Biochemist: The binder, a nanobody, covers a helical surface on a YqcC-like domain-containing protein from Gammaproteobacteria. Numbering runs sequentially along each chain, with no antibody scheme.

The target is: MVAVLISQPVPTMTSPQNSQALAQAADCVLAVEQAMRDGGLWHTDVPTPAAMASRTPFCADTLAFTEWLQFIFVPRMRELIETGGPLPSASGIAVMAEAKLTGNSSAENLVIEVLAAFDRLVEREAG

The starting nanobody is: QVQLVESGGGLVQPGRSLRLSCAASGYNLGYLSMAWYRQAPGKQRELVASITPRGGTKYADSVKGRFTISRDNGKNTVYLQMNSLKPEDTAVYYCNVPLLDYWGQGTQVTVSS

The two are predicted to dock like this:
Amino acid sequence: MVAVLISQPVPTMTSPQNSQALAQAADCVLAVEQAMRDGGLWHTDVPTPAAMASRTPFCADTLAFTEWLQFIFVPRMRELIETGGPLPSASGIAVMAEAKLTGNSSAENLVIEVLAAFDRLVEREAG
Amino acid sequence: QVQLVESGGGLVQPGRSLRLSCAASGYNLGYLSMAWYRQAPGKQRELVASITPRGGTKYADSVKGRFTISRDNGKNTVYLQMNSLKPEDTAVYYCNVPLLDYWGQGTQVTVSS
């Protein structure tokens, strides 16, 4: 369902999202998935539909943050990118990632860094 | 934190070749695009070459056909092969992760008679 990254109204779609921004978003999404797989953060069990339908931001009441990344963020962003956008108008994922990814592994740190870059990309494109 | 260390620069005569290396530490950067930039004295830093995770490459017009960017993800390293060097290639060359805005310290390349 709708995650925090797409919770704000998108400005009127008066122009196509530029292909560079979509490519950068795709790079972010790929890097998150690959870092999680290499770092042992990628889950084997799929959450229940009820857990994934949470209305709490990041599904924080029902999902681990890494589950939200894997089962909500990654698939949703791929869909948006494949259909040509638009990207979300705001995103606050990095703050949540810093709060939730506390193991200080190189994989977690890379995920945090990439999500911060994603937040900056989204904010730059919304302006 | 990512640390990027460039090496392979030096003083060479025009027409010669150099190979620059950029070793990355801290994170596995095979998932990210990597780039080489250069900055000549008194000029702005400019993109020289970039390479995507899947191996797609892009070059400045001034270096096309002479320079080749490549990567070895097993060594977390990016290379710039510089052939047919010209005095105008004289610059400090920097390795960069564009998405994260990380930069190495640079390596000097000087092409002079």

What meets that surface?

Structural biologist: All structures and binding effects here are computed, not measured. The binder's CDR1 lies against the target's Gln34, Ala35 and Asp38, and its Ser106, Asn109, Leu110 and Glu113. CDR3 reaches the target's Cys28, Glu113, Val114 and Ala117.

Biochemist: Is Y31W/L32E/Y102F likely to strengthen binding?

Structural biologist: No, it probably weakens it greatly, and no reliable pose emerges. The binder loses the hydroxyls of Tyr31 and Tyr102, which hydrogen-bond to the target's Asp38 and Glu113, and gains a charge near the target's nonpolar Ala31 and Leu110. Any of these could hurt.

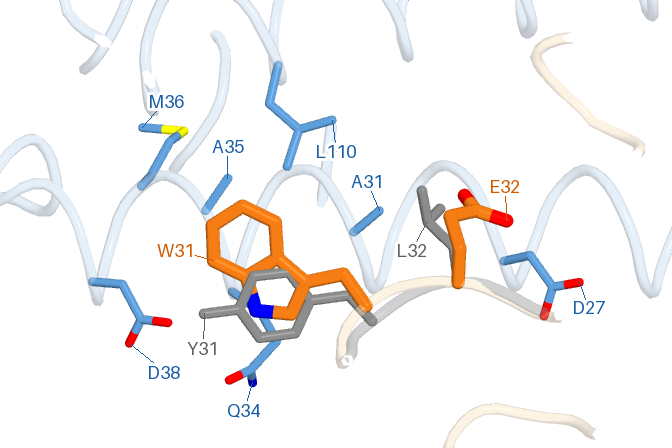
Y31W and L32E overlaid on the parent's pose near the target's Ala31, Gln34, Asp38 and Leu110, with old side chains gray, new ones orange and target residues blue. Here and below, any dashes link polar atoms that lie close in one sampled model; the description keeps to bonds found in a majority of the models.

Biochemist: Evaluate Y27L/L32V/Y102P: better binder, worse or equivalent?

Structural biologist: Much worse, by prediction, with no dependable placement. The binder's Tyr27 ordinarily rests on the target's Ser106, Asn109, Leu110 and Glu113. Leucine may cover less, while Pro102 cannot reproduce tyrosine's hydrogen bond, but the swaps can't be separated.

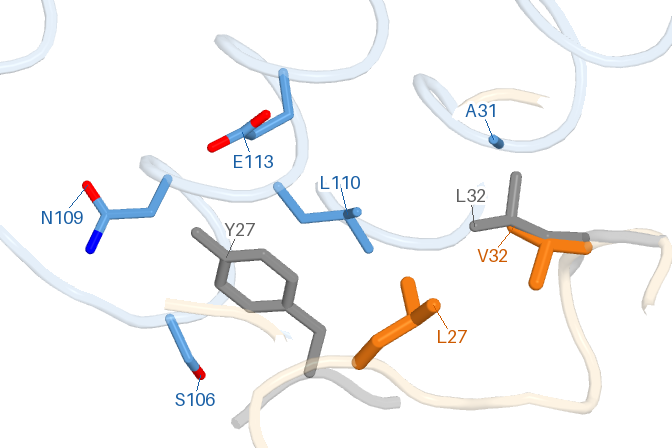
Y27L and L32V overlaid on the parent's pose near the target's Ala31, Ser106, Leu110 and Glu113.

Biochemist: Might the G26N variant be expected to bind more poorly?

Structural biologist: No; binding should be similar. In CDR1, Gly26 grazes the target's Ser106, and asparagine finds no lasting contact. The binder's Tyr31 gains the target's Leu110 while its Tyr27 loses Ser106. The parent sequence stays.

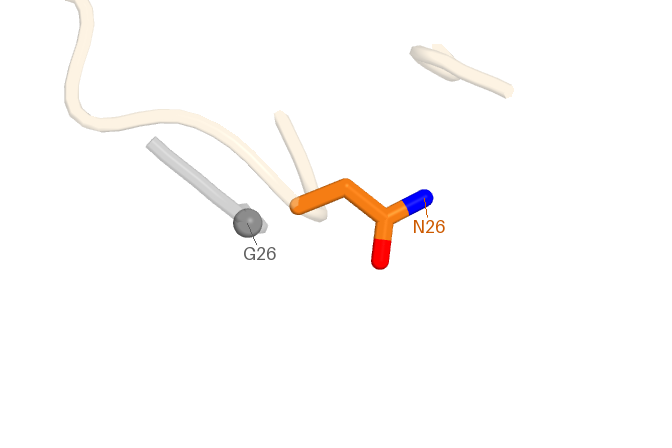
G26N, with no target residue close enough to draw.

Biochemist: Following G26N/Y31L, how does the binder compare with the parent sequence?

Structural biologist: It is predicted to bind worse, and its pose is uncertain. The binder's Tyr31 packs against the target's Gln34, Ala35 and Asp38, hydrogen-bonding to the last. Since G26N alone is neutral, losing that tyrosine plausibly costs something in this setting.

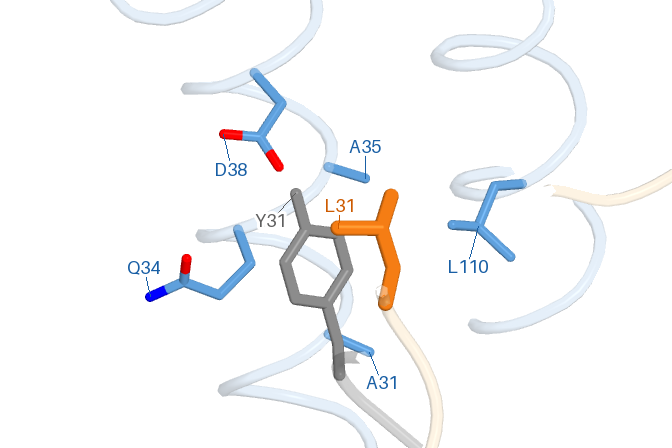
Y31L beside the target's Gln34, Ala35 and Asp38.

Biochemist: Is N28M likely to strengthen binding?

Structural biologist: No, it probably weakens it. The binder's Asn28 only brushes the target's Asp38 and Leu110, and the methionine variant has no trustworthy pose, so contacts don't explain the loss.

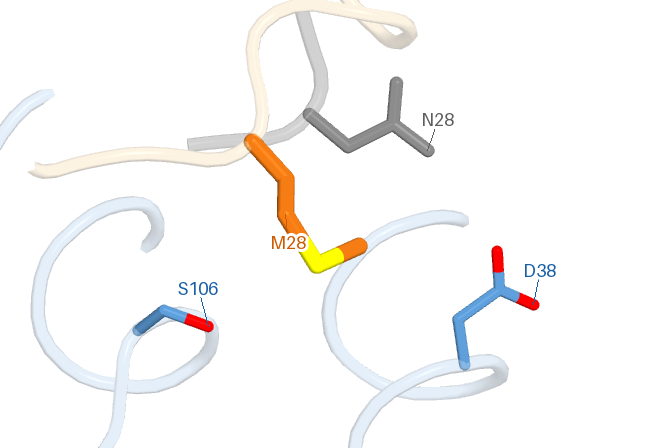
N28M near the target's Asp38 and Ser106.

Biochemist: How would you rate G26N/G56S?

Structural biologist: Equivalent, in the prediction. The binder's Asn26 skims the target's Ser106, as glycine does, and CDR2 position 56 stays clear of the target either way. We still keep the starting sequence.

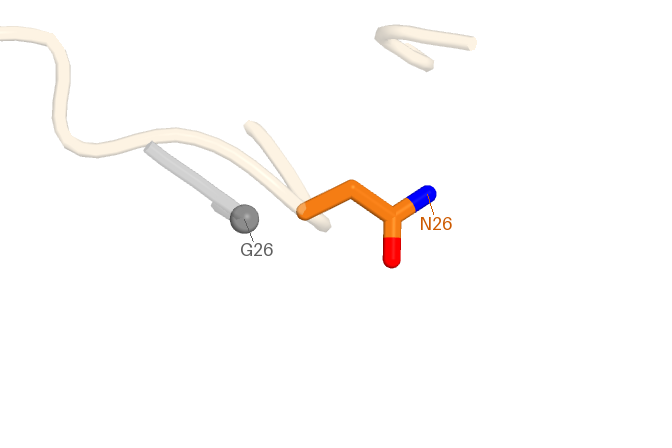
G26N, with no target residue within drawing range.

Biochemist: Might G26N/N28M/Y31L be expected to bind more poorly?

Structural biologist: No; it should bind better, and it becomes the parent sequence. The binder's Asn26 now packs against the target's Ser106 and hydrogen-bonds to its backbone. Met28 spreads across the target's Asp38, Ser106 and Ala107, while Leu31 keeps Gln34 and Ala35 but gives up Asp38. In CDR3, Leu99 trades the target's Ala117 for Asp27.

None of these swaps helps in the earlier variants, so they appear to cooperate. Perhaps the smaller leucine leaves room for methionine to settle near Asp38.

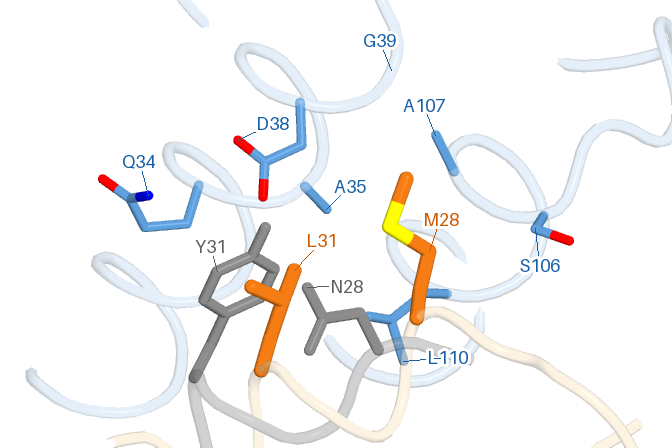
Y31L and N28M with the target's Gln34, Ala35, Asp38, Ser106 and Ala107.

Biochemist: After M28W/L99Y/Y102K, how does binding compare?

Structural biologist: It is predicted to be far worse, with no convincing pose. Bulky rings replace the binder's Met28 and its Leu99, which sits against the target's Asp27 and Cys28. Crowding is plausible, but the effect of lysine near the target's Glu113 can't be judged separately.

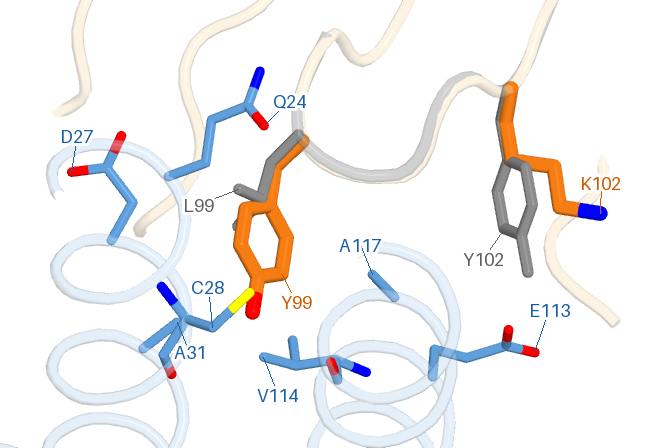
L99Y and Y102K overlaid on the parent's pose near the target's Asp27, Cys28 and Glu113.

Biochemist: Is Y102R likely to strengthen binding?

Structural biologist: Yes, likely by a lot, and it is carried forward. In CDR3, Tyr102 packs against and hydrogen-bonds to the target's Glu113; arginine forms a salt bridge there instead. The backbone of the binder's Leu100 also gains a hydrogen bond to the target's Arg120. Pairing a positive side chain with the carboxylate probably helps seat the loop.

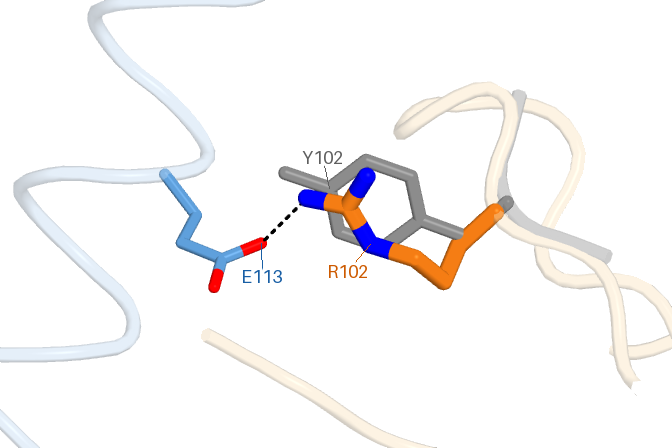
Y102R beside the target's Glu113.

Biochemist: Evaluate L29P/L99A/L100P: better, worse or equivalent?

Structural biologist: A much worse binder is predicted, with its placement unresolved. Ala99 offers less surface to the target's Asp27 and Cys28, and Pro100 replaces a leucine lying on the target's Glu113 and Val114. Prolines may also distort both loops, so no single cause stands out.

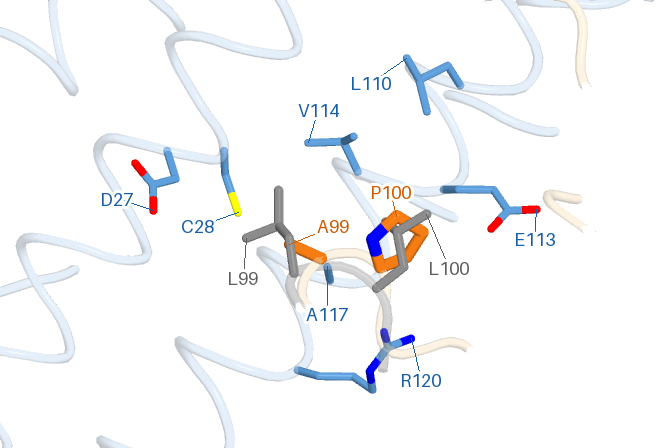
L99A and L100P overlaid on the parent's pose near the target's Cys28, Val114 and Arg120.

Biochemist: Might L31K be expected to bind more poorly?

Structural biologist: Yes, poorer binding is expected. The binder's Lys31 forms a salt bridge with the target's Asp38, but abandons leucine's packing on Gln34 and Ala35, and the binder's Met28 loses Ala35 too. The charge pair apparently doesn't repay the lost packing.

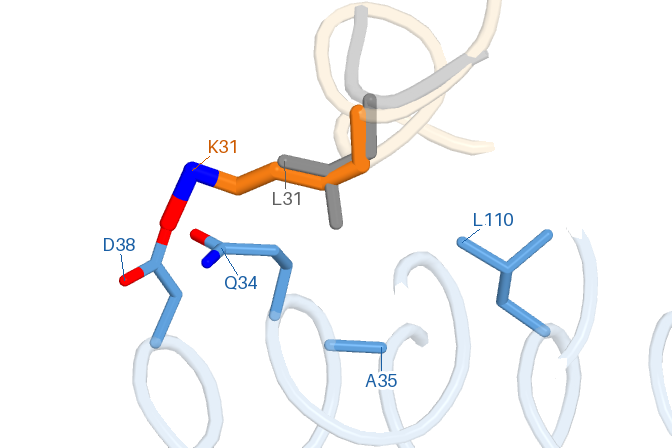
L31K near the target's Gln34, Ala35 and Asp38.

Biochemist: Following L31K/L100I, how does it compare with the parent sequence?

Structural biologist: It is predicted to bind far worse. The binder's Lys31 again pairs with the target's Asp38. Ile100 still touches the target's Glu113 and Val114, but the backbone hydrogen bond to Arg120 disappears. The drop exceeds that of L31K alone, suggesting that isoleucine's branching near the backbone suits this spot poorly.

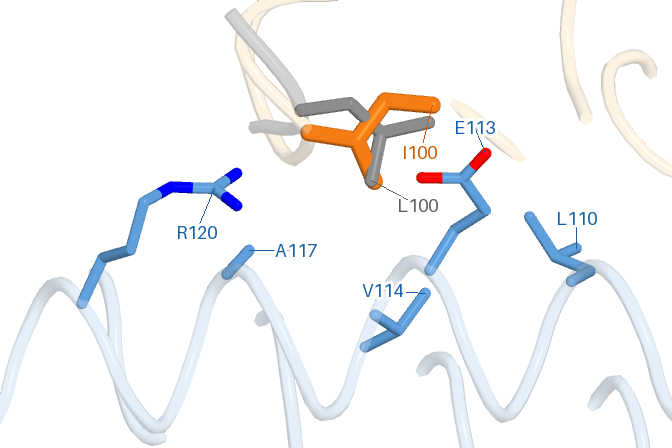
L100I with the target's Glu113, Val114 and Arg120.

Biochemist: Is L32F/L100H likely to improve binding?

Structural biologist: No, it probably weakens it sharply, leaving no credible pose. The binder's Leu32 has only glancing contact with the target's Ala31 and Leu110, and histidine puts a polar ring where Leu100 meets the target's Val114. Either swap could be responsible.

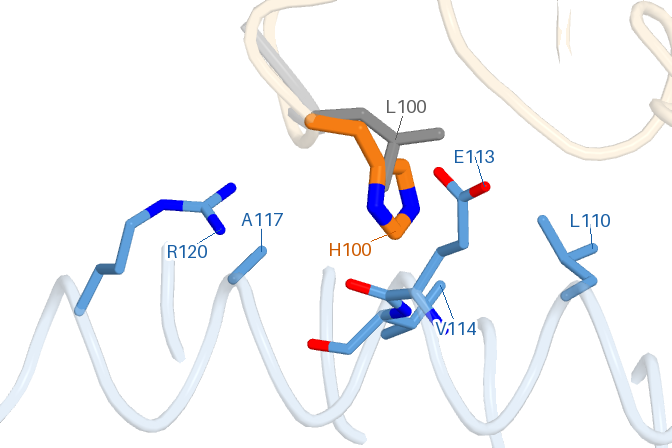
L100H overlaid on the parent's pose near the target's Glu113, Val114 and Arg120.

Biochemist: What is your assessment of N26L?

Structural biologist: A far worse binder, by prediction. The binder's Leu26 packs against the target's Leu110, but asparagine's packing and hydrogen bond at Ser106 are gone. Nonpolar contact seems a poor substitute for that amide.

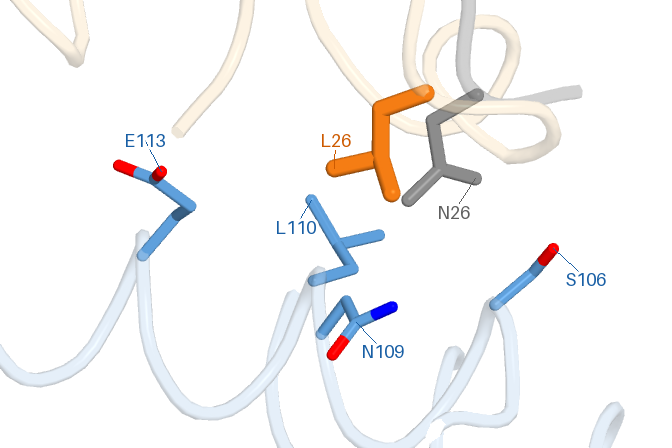
N26L near the target's Ser106 and Leu110.

Biochemist: Might L99F be expected to bind more poorly?

Structural biologist: Yes, much poorer binding is expected. The binder's Phe99 keeps the target's Cys28, loses Asp27 and reaches Gln24, Val114 and Ala117. The contacts don't explain the drop, though the larger ring might disturb how the loop sits.

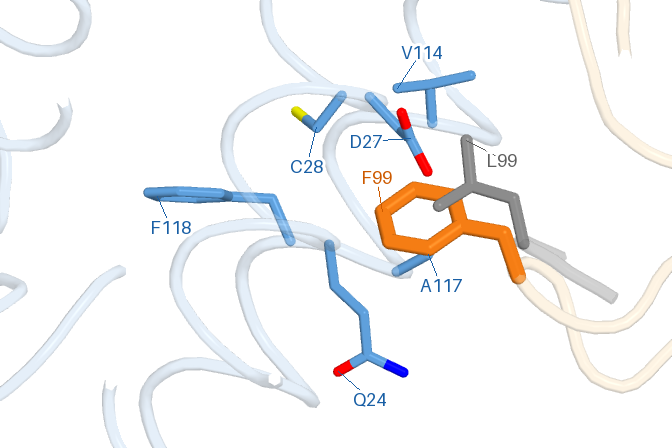
L99F among the target's Gln24, Asp27, Cys28, Val114 and Ala117.

Biochemist: With L29I/T52D, how does binding compare?

Structural biologist: It is predicted to bind better, and this becomes the parent sequence. In CDR1, Ile29 just grazes the target's Leu110, as leucine does, and CDR2 position 52 makes no stable target contact before or after. The binder's Leu31 gains packing on Leu110, so the benefit may be indirect, and neither swap can be credited alone.

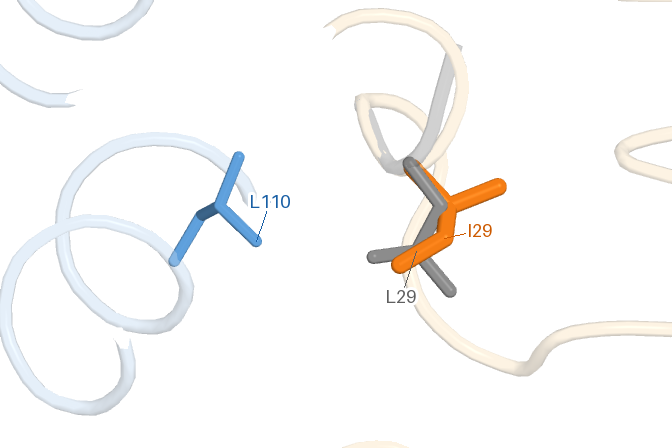
L29I near the target's Leu110.

Biochemist: Is N26A likely to strengthen binding?

Structural biologist: No, it probably weakens it greatly. The binder's Asn26 hydrogen-bonds to the backbone of the target's Ser106 and packs against Ser106 and Leu110; alanine keeps none of this. The binder's Met28 also loses Ser106, and its Leu31 loses Leu110. With N26L, this suggests that asparagine anchors the remodelled CDR1.

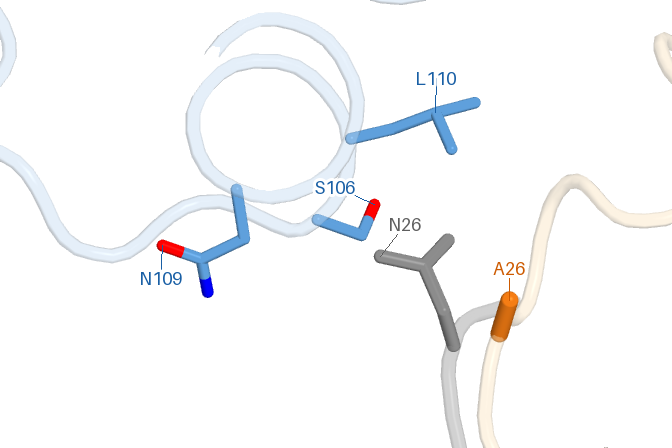
N26A near the target's Ser106, Asn109 and Leu110.

Biochemist: Which design comes out best overall?

Structural biologist: The one carrying G26N/N28M/L29I/Y31L/T52D/Y102R. It is predicted to bind far better than the start, with a confidently modelled interface.

Its sequence is: QVQLVESGGGLVQPGRSLRLSCAASNYMIGLLSMAWYRQAPGKQRELVASIDPRGGTKYADSVKGRFTISRDNGKNTVYLQMNSLKPEDTAVYYCNVPLLDRWGQGTQVTVSS

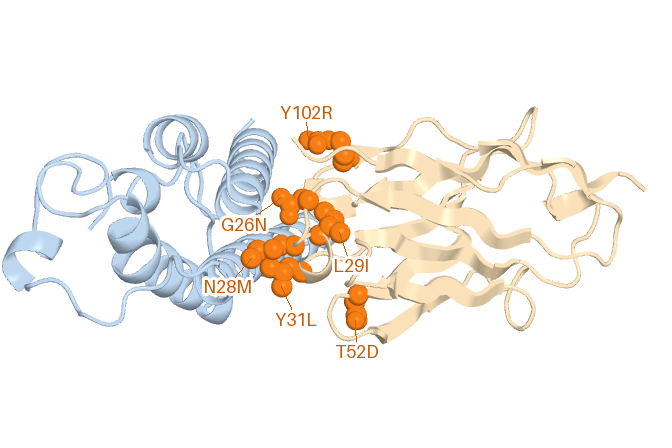
The final complex, with the target pale blue, the binder pale orange and side chains that differ from the start as orange spheres.

Biochemist: So what does this target want from a binder?

Structural biologist: In CDR1, the predictions favor a set that works together: Asn26 bonding to the backbone of the target's Ser106, flexible Met28 across the target's Ala35, Asp38, Ser106 and Ala107, and nonpolar Leu31 on its Gln34, Ala35 and Leu110.

In CDR3, they favor Leu99 against the target's Asp27 and Cys28, and Leu100 against its Glu113 and Val114, with a backbone hydrogen bond to Arg120. The clearest gain from one swap comes from the binder's Arg102 pairing with Glu113, which the framework's Val2 also touches and hydrogen-bonds through its backbone.

They disfavor replacing the binder's Asn26 with leucine or alanine, enlarging Leu99 to a ring, and trading Leu31's packing for a salt bridge. Every variant that alters Leu32 or Leu100 also fares badly in the predictions, though always alongside other swaps.